Designing a minibinder against a DUF1697 domain-containing protein

The binder covers a surface of strands, flexible-looking loops and short stretches of helix on a DUF1697 domain-containing protein from Flavobacteriales. This surface mixes polar, charged and hydrophobic side chains. The binder is a helical chain of 66 residues. All structures and binding outcomes here come from computation, and none has been measured.

Target sequence: MLKNTSLTTYISILRGINVSGKNIIKMEALRNLYTTIGFYDIHTYLQSGNVTFRALATDEQMLEQTIEQYIKKEFSLDIPVQVMNVEALKNVIHNNPFLKDETLDPSFFHVTFLKIPPAVVDLKAIESKKTEQEKMAFSGKVIYLYCPEGYGNTKLNNNFLEKRLKVTATTRNWKTTTALLQLAQETEIL

Starting binder: MTEFEKLIEEFKKDPDFKSLYNRGSKDQDDYEPVFMDILIKKGFSEEEIEYLLYELVKWLGKNILN

Each design is made from the running best and compared with it. Target residues are marked as such, and all others belong to the binder.

Design 1. E32->L + Y54->Q. E32, in helix 3, rests on target L46 and Q47 and hydrogen-bonds to the latter's backbone, while Y54, in helix 4, lies against target I24 and K26. Predicted binding is weaker. L32 keeps the packing but cannot make the hydrogen bond, Q54 trades its packing for a hydrogen bond to target Q47, and D29 leaves target L46. Either substitution could be responsible.

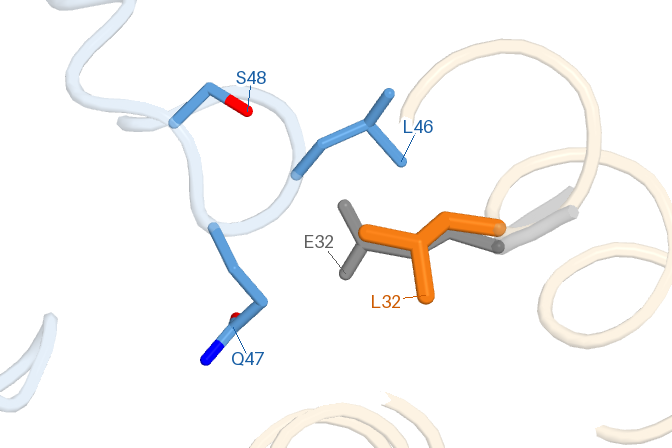
E32->L beside target L46, Q47 and S48, with the old side chain gray, the new one orange and target residues blue. Throughout, dashed lines are the polar contacts of just the one model drawn; the discussion ignores those that don't recur across predictions.

Design 2. P33->E + M36->Q + D37->E. In helix 3, P33 sits on target L46, M36 grazes it, and D37 has no lasting contact. Predicted binding is much stronger, and this becomes the running best. E33 hydrogen-bonds to target Y45, N173 and T176 and packs against target L46 and K175. Q36 brushes target Y45 and L46, and E37 makes no steady contact. Elsewhere, R23 and L65 gain backbone hydrogen bonds to target N153 and S20, respectively. The new polar contacts may help, as may removing a helix-straining proline, but no substitution is tested alone here.

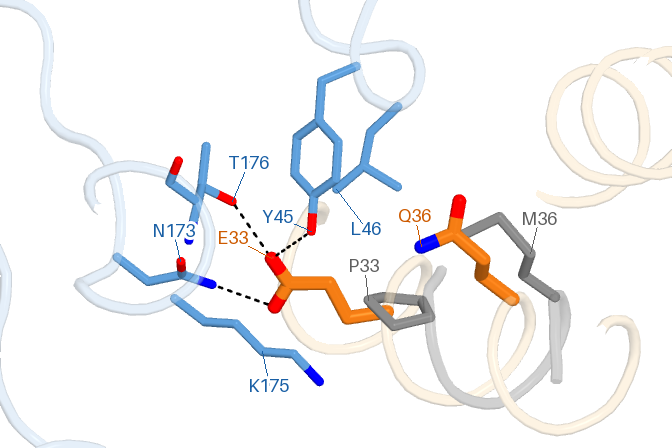
P33->E and M36->Q with target Y45, L46, N173, K175 and T176.

Design 3. G61->A. The glycine, in helix 4, only skims target S20 and G21. The design comes out ahead in the prediction and is carried forward. A61 packs against target S20, and E50 gains a backbone hydrogen bond to target Q47, although L65 loses its bond to target S20. The added methyl probably fills a small gap while steadying the helix.

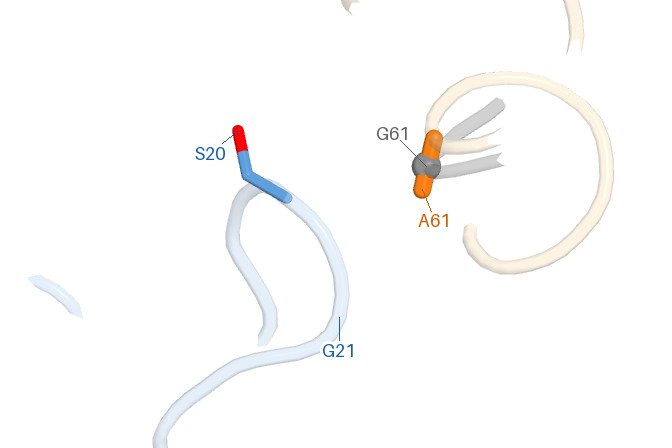
G61->A next to target S20 and G21.

Design 4. R23->E + Q28->R + Q36->K. R23, in helix 2, lies on target F108 and has a backbone hydrogen bond with target N153. In helix 3, Q28 bonds to the backbone of target N18, and Q36 lightly touches target Y45 and L46. The combination is predicted to weaken binding greatly. E23 has no stable contact, R28 bonds to target S48 and the backbone of target I17 and N18, and K36 stays marginal. D29 loses its contacts with target L46 and T176, and E33 its bond to target Y45. These losses plausibly outweigh what R28 adds.

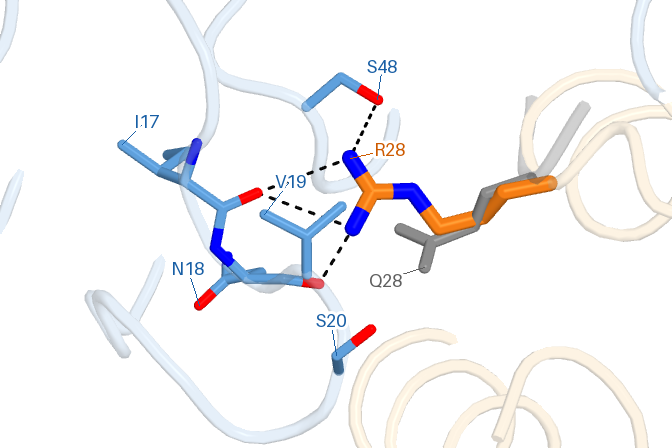
Q28->R among target I17, N18, V19, S20 and S48.

Design 5. R23->L + E32->R. R23 holds target F108 and N153, and E32 holds target L46 and Q47. The design falls far behind in the prediction. The binder docks differently, with L23 just reaching target G152 and N153, and R32 packing on target N18 and bonding to the backbone of target I17. Giving up both original footholds may explain the move.

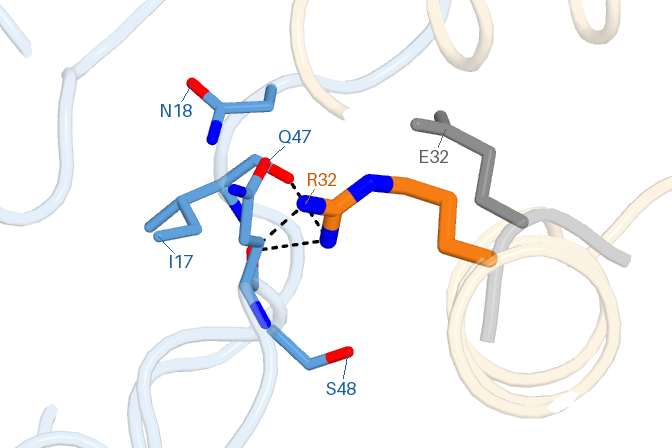
E32->R with target I17, N18, Q47 and S48, the old binder laid onto the new pose.

Design 6. Q28->S + Q36->A. Q28 bonds to the backbone of target N18, and Q36 sits at the edge of target Y45 and L46. Binding is predicted to be weaker. Neither shorter side chain keeps a steady contact, and V57 loses its packing on target N18. Reach seems to matter at one or both positions.

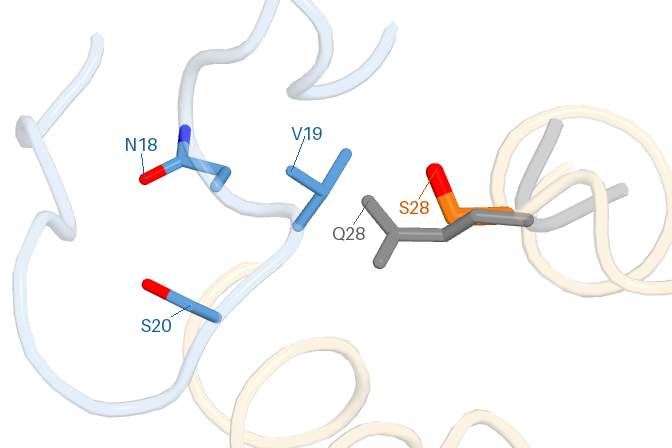
Q28->S near target N18, V19 and S20.

Design 7. S25->D + K58->F. S25, in a loop, grazes target G152, while K58, in helix 4, has no settled partner. The pair is predicted to strengthen binding, and the design becomes the running best. D25 brushes target G150, Y151 and G152, and F58 packs against target I24. An aromatic ring covering a hydrophobic side chain is a plausible source of the gain, though the substitutions are not separated.

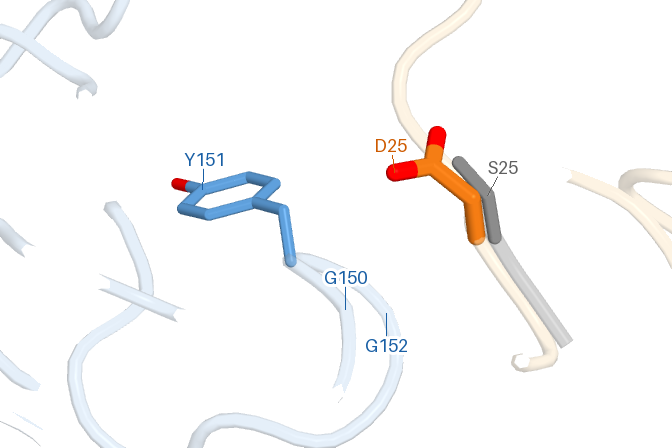
S25->D beside target G150, Y151 and G152.

Design 8. E37->R + L53->F + F58->P. In the running best, E37 now forms a salt bridge with target K175. In helix 4, L53 rests on target Q47 and F58 on target I24. Predicted binding is much weaker. F53 packs on target L46 and Q47, but R37 and P58 hold nothing. E33 loses its bond to target N173, and E50 its contacts with target M27 and Q47. Charge reversal, added bulk and a proline within a helix could each contribute.

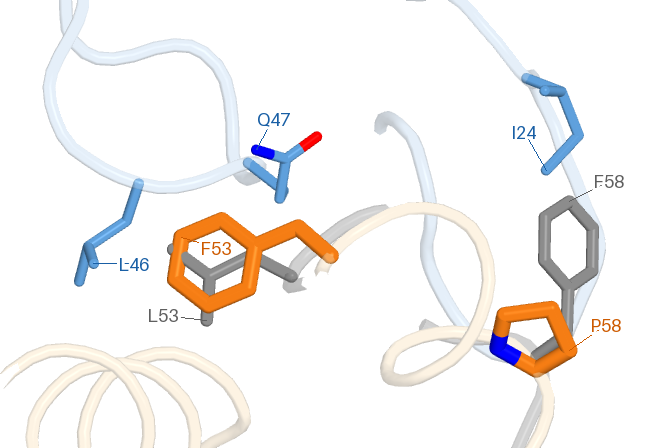
L53->F and F58->P with target I24, L46 and Q47.

Design 9. D25->N. The loop aspartate lightly touches target G150, Y151 and G152. Predicted binding is essentially unchanged, and D25 stays. Asparagine makes the same light contacts, so the negative charge appears unnecessary.

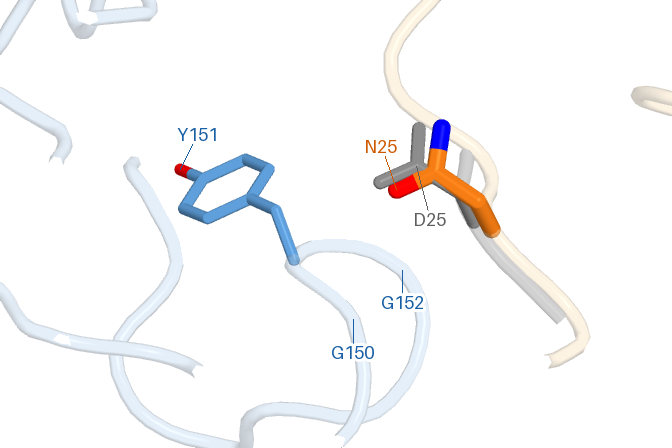
D25->N alongside target G150, Y151 and G152.

Design 10. E33->G. The glutamate bonds to target Y45, N173 and T176 and packs on target L46 and K175. The design comes out about level in the prediction, and E33 is retained. G33 merely skims target L46 and K175, while D29 gains a hydrogen bond to target N50 and E50 loses its bond to target Q47. The contacts do not readily explain this tolerance. It suggests that the gain in design 2 owes more to removing proline, or to the other substitutions, than to the bonds of E33.

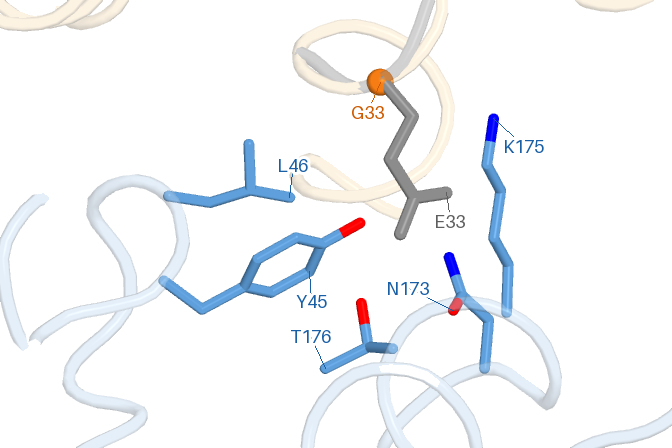
E33->G with target Y45, L46, N173, K175 and T176.

Design 11. G24->L + E50->M + L65->Q. The loop residues G24 and L65 have only glancing contacts, the first with target G152 and N153, the second with target S20. E50, in helix 4, forms a salt bridge with target R31, packs on target M27 and has a backbone bond with target Q47. Predicted binding is far weaker. No reliable binding position emerges, so new contacts cannot be read. Methionine cannot form the salt bridge and leucine may strain a glycine turn, but both explanations are conjecture.

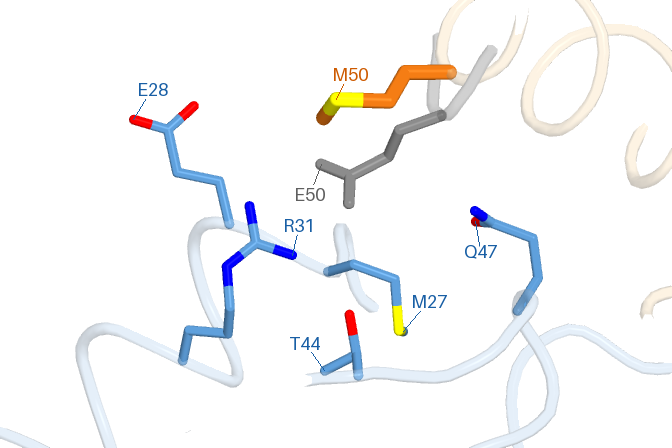
E50->M with target M27, E28, R31, T44 and Q47, the variant laid onto the earlier design's pose.

Design 12. E37->Y + E50->K + A61->T. E37 and E50 pair with target K175 and R31, respectively, and A61 sits on target S20. Together the substitutions are predicted to weaken binding sharply. T61 keeps its packing, but Y37 finds no steady partner and K50 puts a positive charge near target R31. Lost salt bridges and added repulsion are the likely causes.

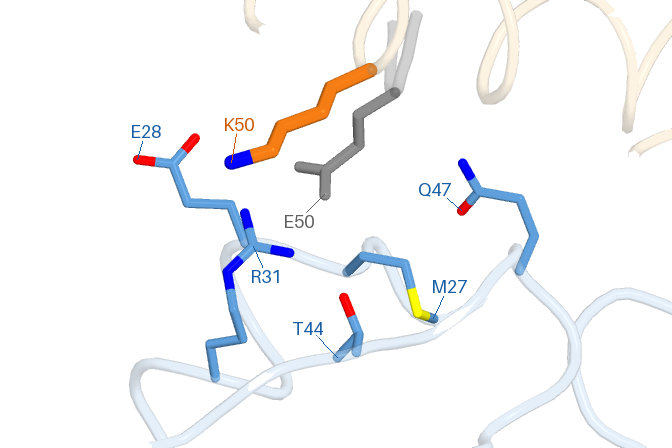
E50->K among target M27, E28, R31, T44 and Q47.

Design 13. E32->G + L65->F. E32 packs on target L46 and Q47 and bonds to the latter's backbone, whereas L65 hardly reaches target S20. The design ends up far behind in the prediction. The binder cannot be placed with confidence. Loss of the E32 side chain would fit designs 1 and 5, although a role for F65 cannot be excluded.

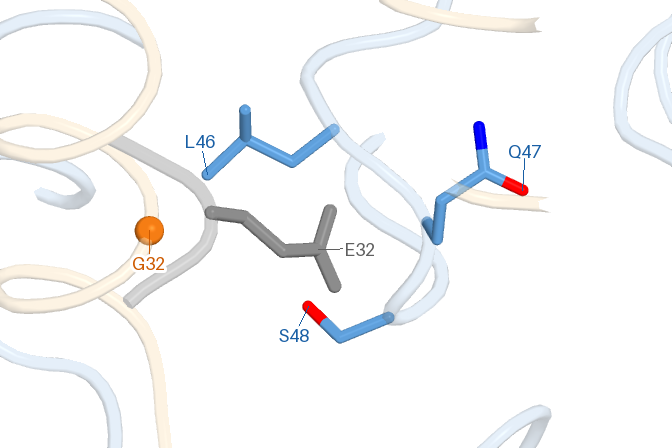
E32->G with target L46, Q47 and S48, the variant laid onto the earlier design's pose.

Design 14. E33->R + E37->M + E50->Y. E33 bonds to target Y45, N173 and T176, while E37 and E50 pair with target K175 and R31. Binding is much weaker in the prediction. The binder shifts, and R23 loses its bond to target N153. R33 still bonds to target Y45 and T176 and lies against target K175, M37 has no lasting contact, and Y50 packs on target R31. Packing apparently does not make up for removing acids from a positively charged surface.

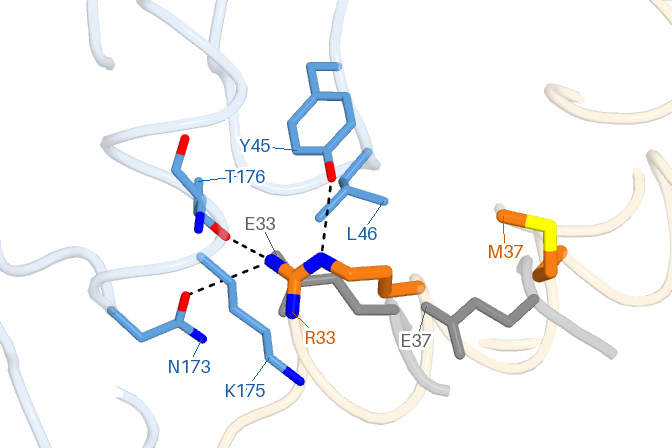
E33->R and E37->M with target Y45, L46, N173, K175 and T176.

Design 15. Q36->D. The glutamine, in helix 3, only brushes target Y45 and L46. This substitution is predicted to weaken binding. D36 makes no steady contact, but so small a loss explains little. Aspartate is shorter, suits helices less well and adds charge to an already acidic helix, any of which might matter.

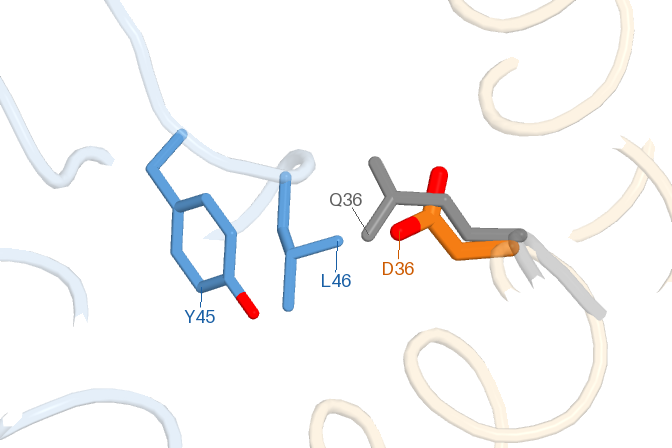
Q36->D near target Y45 and L46.

The overall best is design 7, which carries S25->D + P33->E + M36->Q + D37->E + K58->F + G61->A. Its predicted binding is much stronger than that of the starting binder, and its interface is modelled with confidence.

Final binder: MTEFEKLIEEFKKDPDFKSLYNRGDKDQDDYEEVFQEILIKKGFSEEEIEYLLYELVFWLAKNILN

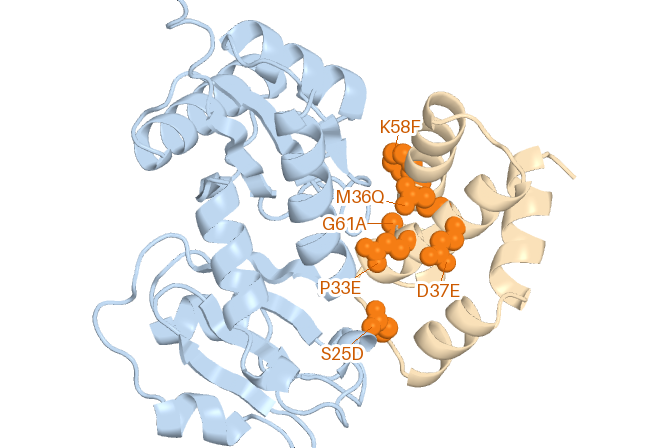
The whole final complex, with the target pale blue, the binder pale orange and side chains that differ from the start as orange spheres.

The predictions favor an acidic, hydrogen-bonding face on helix 3. E32 lies against target L46 and Q47, D29 bonds to target S48 and T176, and D30 to target N173. Q28 reaches the backbone of target N18, and glutamine is preferred to aspartate at 36. On either flank, E37 and E50 meet target K175 and R31, and R23 in helix 2 rests on target F108. Helix 4 supplies the packing, with Y54 and F58 on target I24, L53 and V57 on target Q47, and a small A61 on target S20. Position 25 accepts aspartate or asparagine, and position 33 accepts glutamate or glycine.

The predictions disfavor designs that replace R23 or E32, remove the acids facing target R31 and K175, shorten the glutamines at 28 and 36, or place proline in the contacting helices. Most of these warnings rest on combined substitutions, so they are firmer as a pattern than for any single position.